# Mutating a nanobody against a bacterial TOBE domain protein

The target, a bacterial TOBE domain protein: MISGSVTRQGIYADKKDICELYIDKDCSHYLPHEHGKKKIININIGTKTYEAGVHETKEGVVWISSVLYERNQKKVKARLVDALAAIGLRKGDPVKIKLNNDGIFSVVR

The starting binder, a nanobody: DVQLVESGGGLVQPGGSLRLSCAASESLSSSDILAWYRQGPGEQRELVAVIFSGGPTYYADSVKGRFTISRDNAKNMVYLLMSNLRPEDTAVYYCNRLSQRPWGQGTQVTVSS

Computed backbone of the complex, before any changes:
Amino acid sequence: MISGSVTRQGIYADKKDICELYIDKDCSHYLPHEHGKKKIININIGTKTYEAGVHETKEGVVWISSVLYERNQKKVKARLVDALAAIGLRKGDPVKIKLNNDGIFSVVR
Amino acid sequence: DVQLVESGGGLVQPGGSLRLSCAASESLSSSDILAWYRQGPGEQRELVAVIFSGGPTYYADSVKGRFTISRDNAKNMVYLLMSNLRPEDTAVYYCNRLSQRPWGQGTQVTVSS
Repeated sequence: MISGSVTRQGIYADKKDICELYIDKDCSHYLPHEHGKKKIININIGTKTYEAGVHETKEGVVWISSVLYERNQKKVKARLVDALAAIGLRKGDPVKIKLNNDGIFSVVR
Repeated sequence: DVQLVESGGGLVQPGGSLRLSCAASESLSSSDILAWYRQGPGEQRELVAVIFSGGPTYYADSVKGRFTISRDNAKNMVYLLMSNLRPEDTAVYYCNRLSQRPWGQGTQVTVSS
């Protein structure tokens, strides 16, 4: 079980928050991470599966990007804030991520 | 693109042991997460074992206590040591970075008397 939090980085033009998922330092080894290089995971949020970018700072802070791509069909661009809102998560909330038996991650409440 | 090539499969009797190897075409980062999957005839590919960054491991319940995943970063190798094999372990075994594509050819393991 991977722990983290929903963190606001700014505001979109429609006034919704620009959110990222920051991963607790003791959990970063459960995600692929490399400073200066975006790593890709597949993650379920609610009923949809997304490709998500995983980033790392020089200091070793790991986070998941505010921009997602729906994995099915044409890889439709999606906002993390909207995906999280669909399952009742918003800025400041703690988040848990699990690894499923098919090798795909899932956000859980 | 990193290519991962599986080898070491074969025919073994029930109760036997086998070590699978996975060679990467270029250096793996120590933070890469590596996994073995398997696929039986007409079945979907399933996760068998994972080795996370820093060494923690995960195993499917069906293989826990019998299989061991390991890695050798200096040689760009990932291994799956399979012990006490059963007929239901018969499958094509694949190695990959967790959640990544593309898949290699795999290596066939057949457990039969």

The site on the target comprises helical His29 and Tyr30, the loop from Leu31 to Glu34, the strand from Lys39 to Asn42, a strand-loop-strand stretch from Leu99 to Phe105, and Glu56 and Arg71. Numbering is sequential along each chain, with no antibody scheme.

All structures and binding outcomes here are computed predictions, not experimental measurements. Each candidate is made from, and compared with, the best design so far, called the reference.

## S31R and Y58R

In CDR1, Ser31 packs against target His33 and hydrogen-bonds to its backbone. In CDR2, Tyr58 grazes target Asn101. The variant is predicted to bind more tightly and becomes the reference.

Arg31 hydrogen-bonds to target His33 and forms a salt bridge with Glu56. Arg58 rests against target Leu99, bonding to its backbone, and binder Ser53 gains a bond to target His33. Arginine's reach may help, but neither mutation can be credited alone.

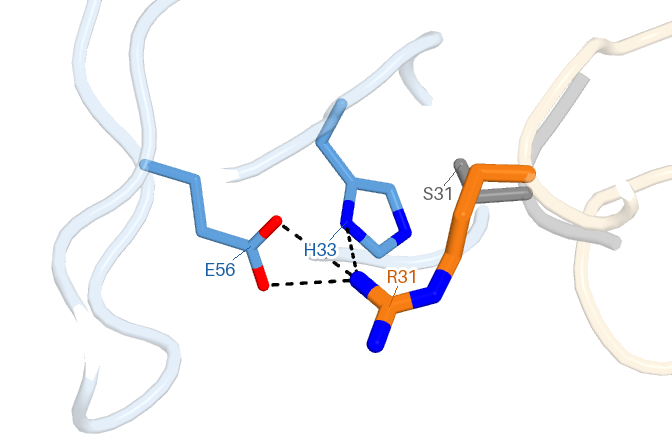
S31R beside target His33 and Glu56, with the old side chain gray, the new one orange and target residues blue. In every panel, a dashed line is a polar contact in that particular model; the text counts only contacts that most of the models share.

## I33V

Ile33 in CDR1 packs against target Tyr30, Leu31 and Pro32. The predicted verdict is an equivalent binder, so the reference stands.

Valine, one carbon smaller, loses target Tyr30 but keeps the other two. Binder Arg97 also sheds a like-charge contact with target Lys39, while binder Ser99 leaves target Ile41. These changes may cancel.

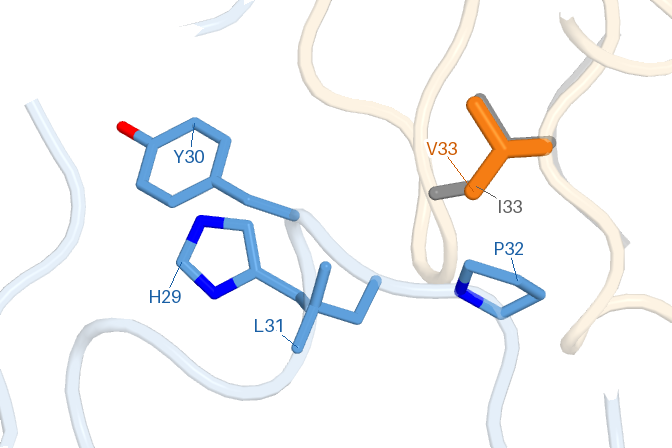
I33V with target His29, Tyr30, Leu31 and Pro32.

## R31T

Arg31 contacts target His33 and Glu56. With threonine, modelled binding is about the same, and arginine stays.

Thr31 packs against target His33 and bonds to its backbone, without a salt bridge. This suggests that the charge pair is dispensable here.

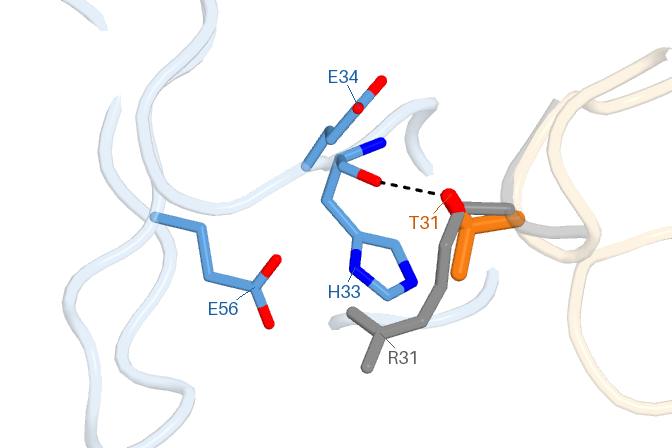
R31T with target His33, Glu34 and Glu56.

## I33Y and R58N

Ile33 lies against target Tyr30 through Pro32, and Arg58 against target Leu99. The variant is expected to bind far less tightly and is dropped.

No reliable bound arrangement emerges. Tyrosine may crowd the target, or asparagine may lack reach; this pair cannot separate the two.

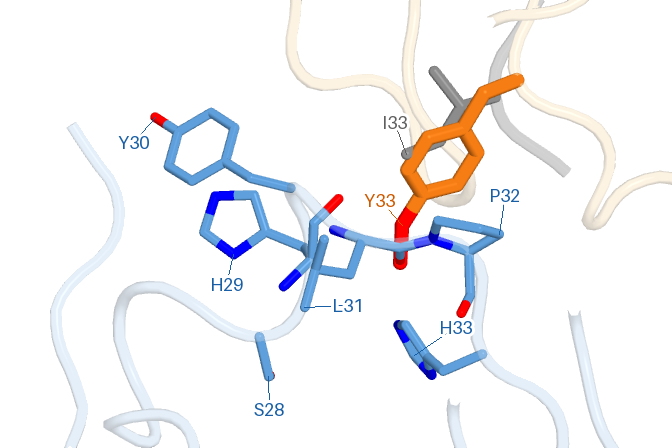
I33Y with target residues Ser28 through His33.

## F52V and S99W

Phe52 in CDR2 packs against target Tyr30 and Leu99. Ser99 in CDR3 touches target Ile41 and hydrogen-bonds with Asn42 and the Gly103 backbone. The prediction is a severely impaired binder, and neither mutation is kept.

The complex is too uncertain to read contacts from. Losing an aromatic surface and forcing a large ring against the target's strands are both plausible causes.

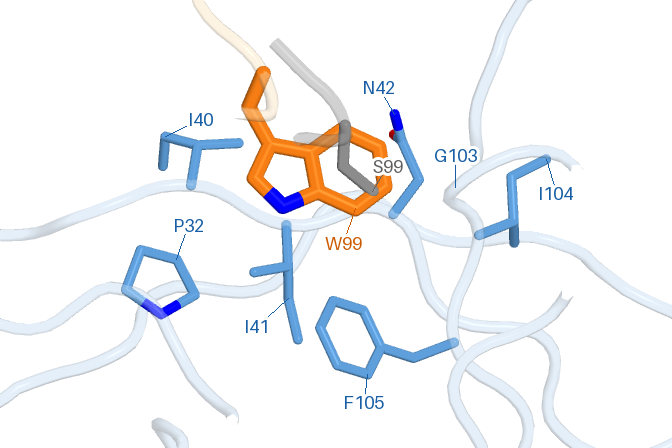
S99W amid target Pro32, Ile40 to Asn42 and Gly103 to Phe105.

## S53V

Ser53 in CDR2 packs against target His29, shares a backbone hydrogen bond with it, and also bonds to His33. Predicted binding is better with valine, making this the new reference.

Val53 packs against both histidines, while binder Arg31 gains contacts with target Glu34 and the His33 backbone. Binder Arg97 again leaves target Lys39, and binder Ser99 leaves Ile41. Nonpolar packing against the rings apparently outweighs the lost hydrogen bonds.

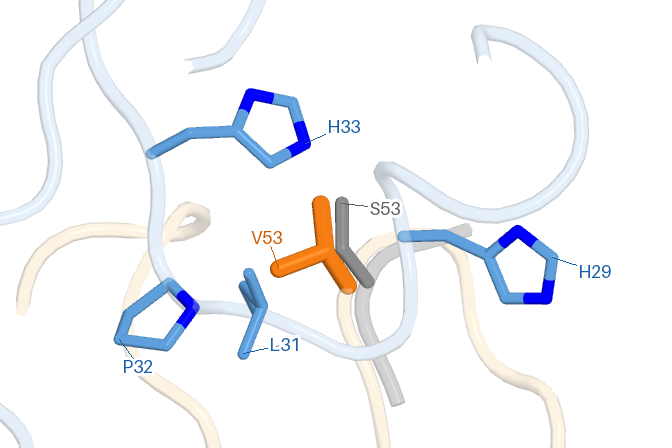
S53V with target His29, Leu31, Pro32 and His33.

## L98F

Leu98 in CDR3 nestles against target Leu99, Gly103 and Phe105. The variant is predicted to bind much less tightly, so leucine stays.

Phe98 still touches target Leu99 and Phe105 but loses Gly103. That small difference hardly explains the drop; perhaps a rigid ring fits this hydrophobic patch poorly.

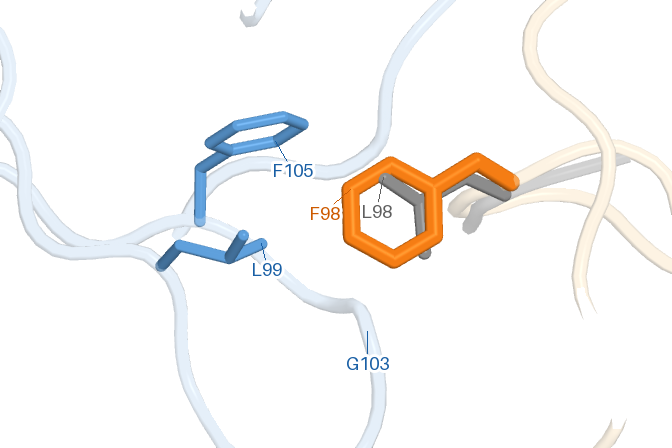
L98F with target Leu99, Gly103 and Phe105.

## S29A

Ser29 in CDR1 hydrogen-bonds to target Glu34. The computed verdict is an impaired binder, and serine is retained.

Alanine has no hydroxyl and only brushes target Glu34. Binder Arg31 also loses its bond to the target's His33 backbone, so the serine may help position the loop.

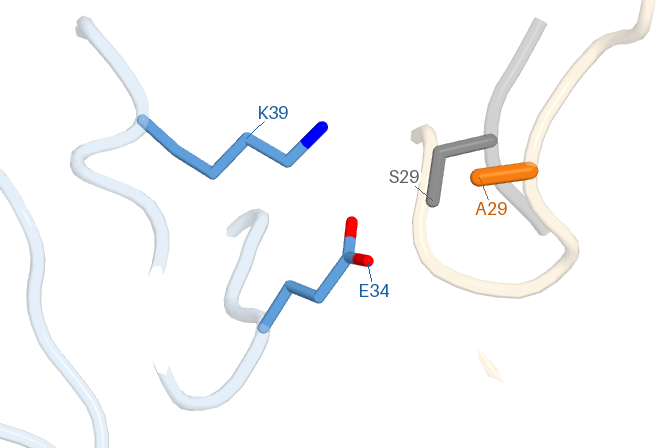
S29A with target Glu34 and Lys39.

## R31T and F52I

Arg31 contacts target His33, Glu34 and Glu56, while Phe52 covers target Tyr30 and Leu99. Modelled binding is far worse, and both mutations are discarded.

No dependable complex is predicted. R31T was tolerated alone, which casts suspicion on F52I, although that was in an earlier reference.

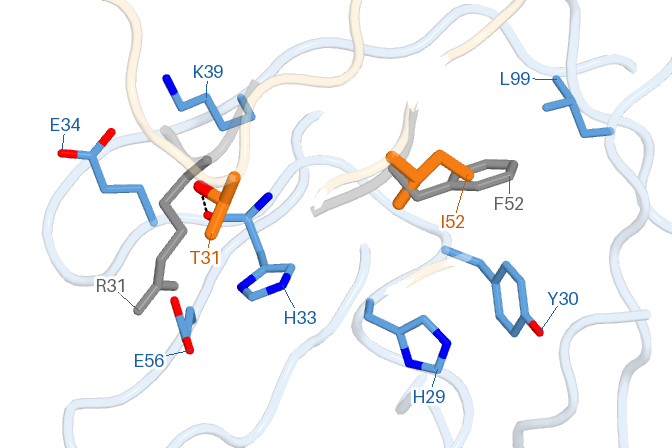
R31T and F52I with target residues including Tyr30, His33, Glu56 and Leu99.

## R31K and R58F

Arg31 bonds to target Glu56 and the His33 backbone, and Arg58 to the target's Leu99 backbone. The variant is expected to bind less tightly, leaving the reference unchanged.

Lys31 packs against target His33 and Glu34 but makes neither bond, and Phe58 finds no lasting contact. Losing hydrogen bonds may be the cost, though either position could be responsible.

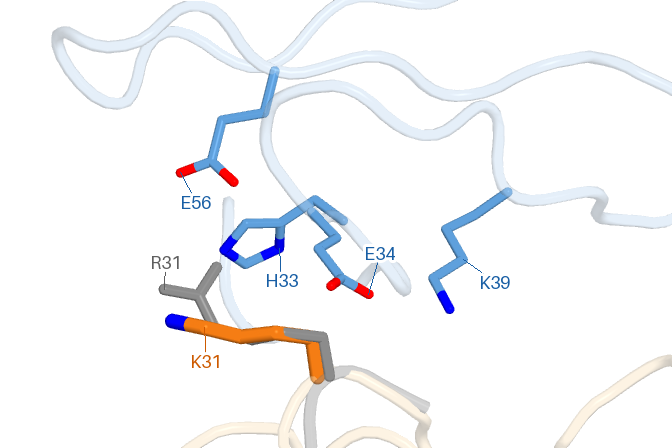
R31K with target His33, Glu34, Lys39 and Glu56.

## R101L

Arg101 in CDR3 hydrogen-bonds to target Asn72 and sits near the similarly charged Arg71. The prediction is an equivalent binder, so the mutation is not adopted.

Leu101 scarcely reaches target Arg71. Relief from repulsion may balance the lost bond.

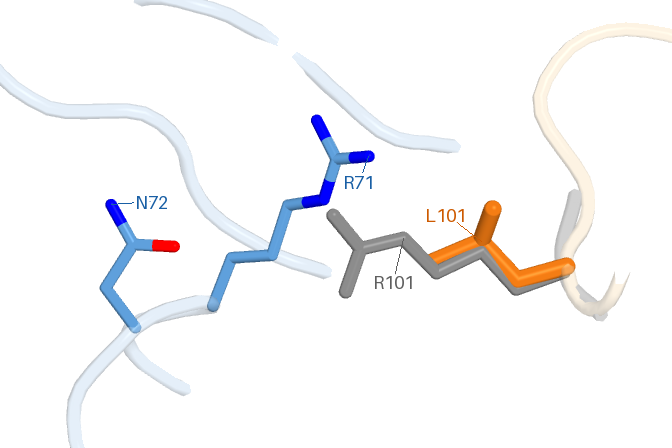
R101L with target Arg71 and Asn72.

## D32W and L98S

Asp32 in CDR1 forms a salt bridge with target Lys39, and Leu98 touches target Leu99, Gly103 and Phe105. Predicted binding is far worse, and the reference stands.

The binder has no convincing placement. Tryptophan removes a negative charge and serine removes hydrophobic bulk, either of which could be damaging.

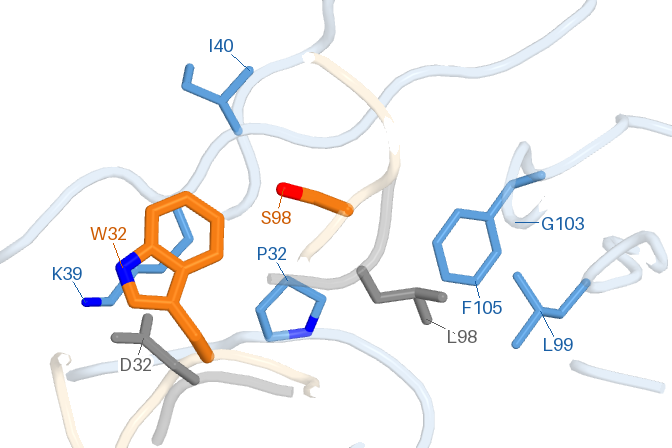
L98S and D32W with target residues including Lys39, Leu99, Gly103 and Phe105.

## I33Y

This time only Ile33, against target Tyr30, Leu31 and Pro32, is replaced. The variant is predicted to bind far less tightly and is set aside.

Again no reliable complex forms, so tyrosine alone is enough to disrupt the prediction. Since valine is tolerated, the ring is probably too large.

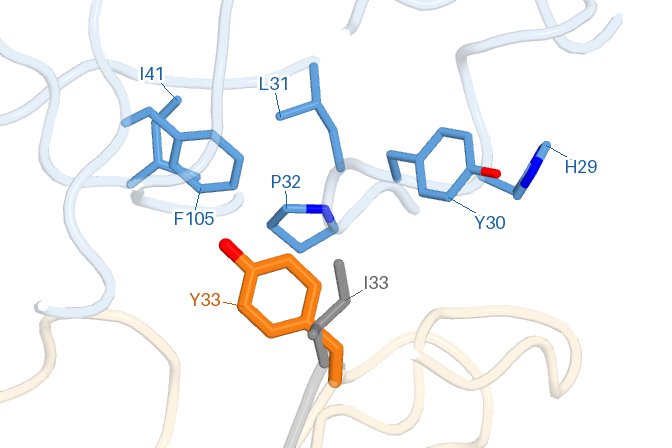
I33Y with target His29 to Pro32, Ile41 and Phe105.

## P56Q

Pro56 in CDR2 rests against target His29. The computed verdict is an equivalent binder, and proline remains.

Gln56 hydrogen-bonds to target His29 and Tyr30 and packs against Tyr30. The extra contacts bring no evident gain, perhaps because they are offset by losing proline's rigidity.

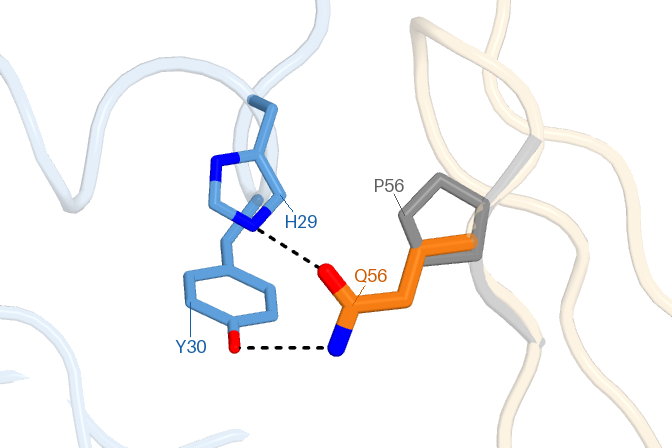
P56Q with target His29 and Tyr30.

## L98F and S99T

Leu98 sits against target Leu99, Gly103 and Phe105, while Ser99 touches target Asn42 and bonds to it through the backbone. Modelled binding is much worse, and neither mutation is kept.

The bound arrangement is uncertain. L98F was already very costly alone, so this says little about threonine.

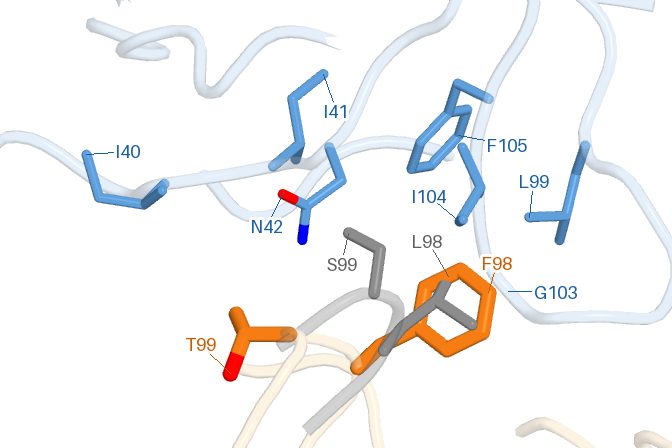
L98F and S99T with target Ile40 to Asn42, Leu99 and Gly103 to Phe105.

## S99N

Here only Ser99, with its contacts to target Asn42, changes. The variant is expected to bind more tightly and becomes the reference.

Asn99 keeps the backbone bond to target Asn42, adds hydrogen bonds to Arg71 and the Asp102 backbone, and packs against Gly103 and Ile104. Binder framework Tyr37 now touches target Asp102 and Gly103, although binder Leu98 loses target Leu99. An amide both donates and accepts hydrogen bonds and reaches farther than serine's hydroxyl, which likely suits this polar spot.

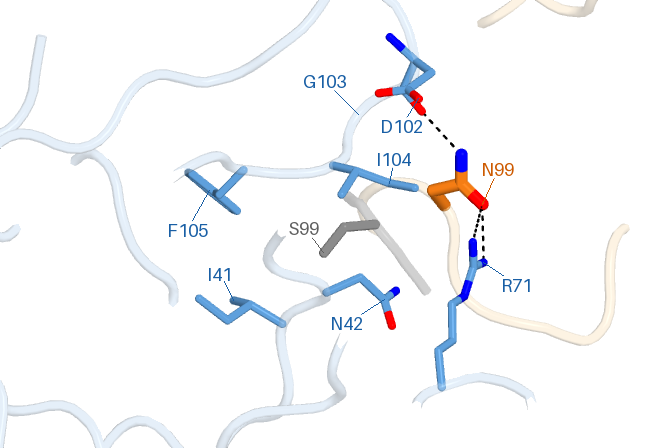
S99N with target Ile41, Asn42, Arg71 and Asp102 to Phe105.

## I33V

Ile33 still touches target Tyr30, Leu31 and Pro32, in a reference that now includes S53V and S99N. The prediction is an improved binder, and valine is carried forward.

Val33 again gives up target Tyr30, but now binder Arg31 gains a backbone-to-backbone bond with target His33. The smaller side chain may let CDR1 settle closer. Its earlier neutral result suggests that the benefit depends on the other mutations.

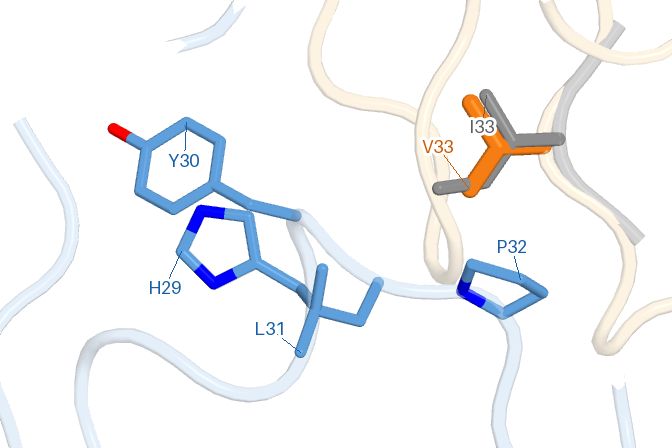
I33V with target residues His29 through Pro32.

## What this target wants from a binder

The best design carries S31R, I33V, S53V, Y58R and S99N, and is predicted to bind far better than the start, with a confidently modelled interface.

Its sequence: DVQLVESGGGLVQPGGSLRLSCAASESLSSRDVLAWYRQGPGEQRELVAVIFVGGPTRYADSVKGRFTISRDNAKNMVYLLMSNLRPEDTAVYYCNRLNQRPWGQGTQVTVSS

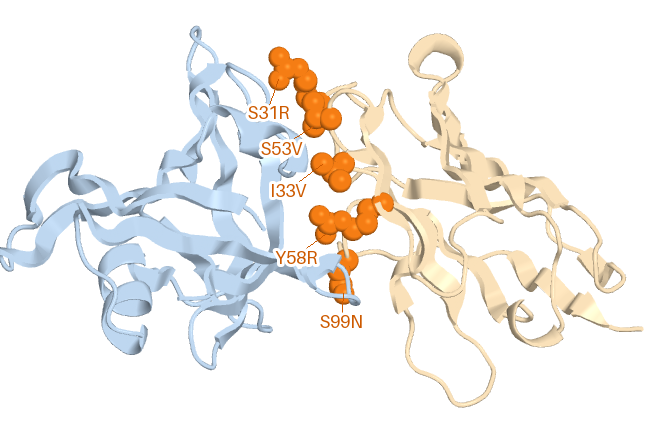
The whole final complex, with the target pale blue, the binder pale orange and side chains that differ from the start as orange spheres.

Along the target's His29 to Pro32 stretch, the predictions favor compact nonpolar side chains, with valine at binder positions 33 and 53. Leucine at binder position 98 suits target Leu99 and Phe105. Binder Phe52 seems worth keeping against target Tyr30 and Leu99, although it was never changed alone.

Among polar contacts, they favor binder Ser29 for target Glu34, and binder Asn99 for target Asn42, Arg71 and Asp102. Binder position 31 appears to need packing and hydrogen bonding with target His33, which arginine or threonine can supply. Binder Asp32 pairs with target Lys39, but its contribution is never isolated. Neither is that of binder Arg58, which shows no steady contact in the final complex. Binder positions 56 and 101 each tolerate the one substitution tried.

The clearest things to avoid, by these predictions, are tyrosine at binder position 33, phenylalanine at 98 and loss of the hydroxyl at 29.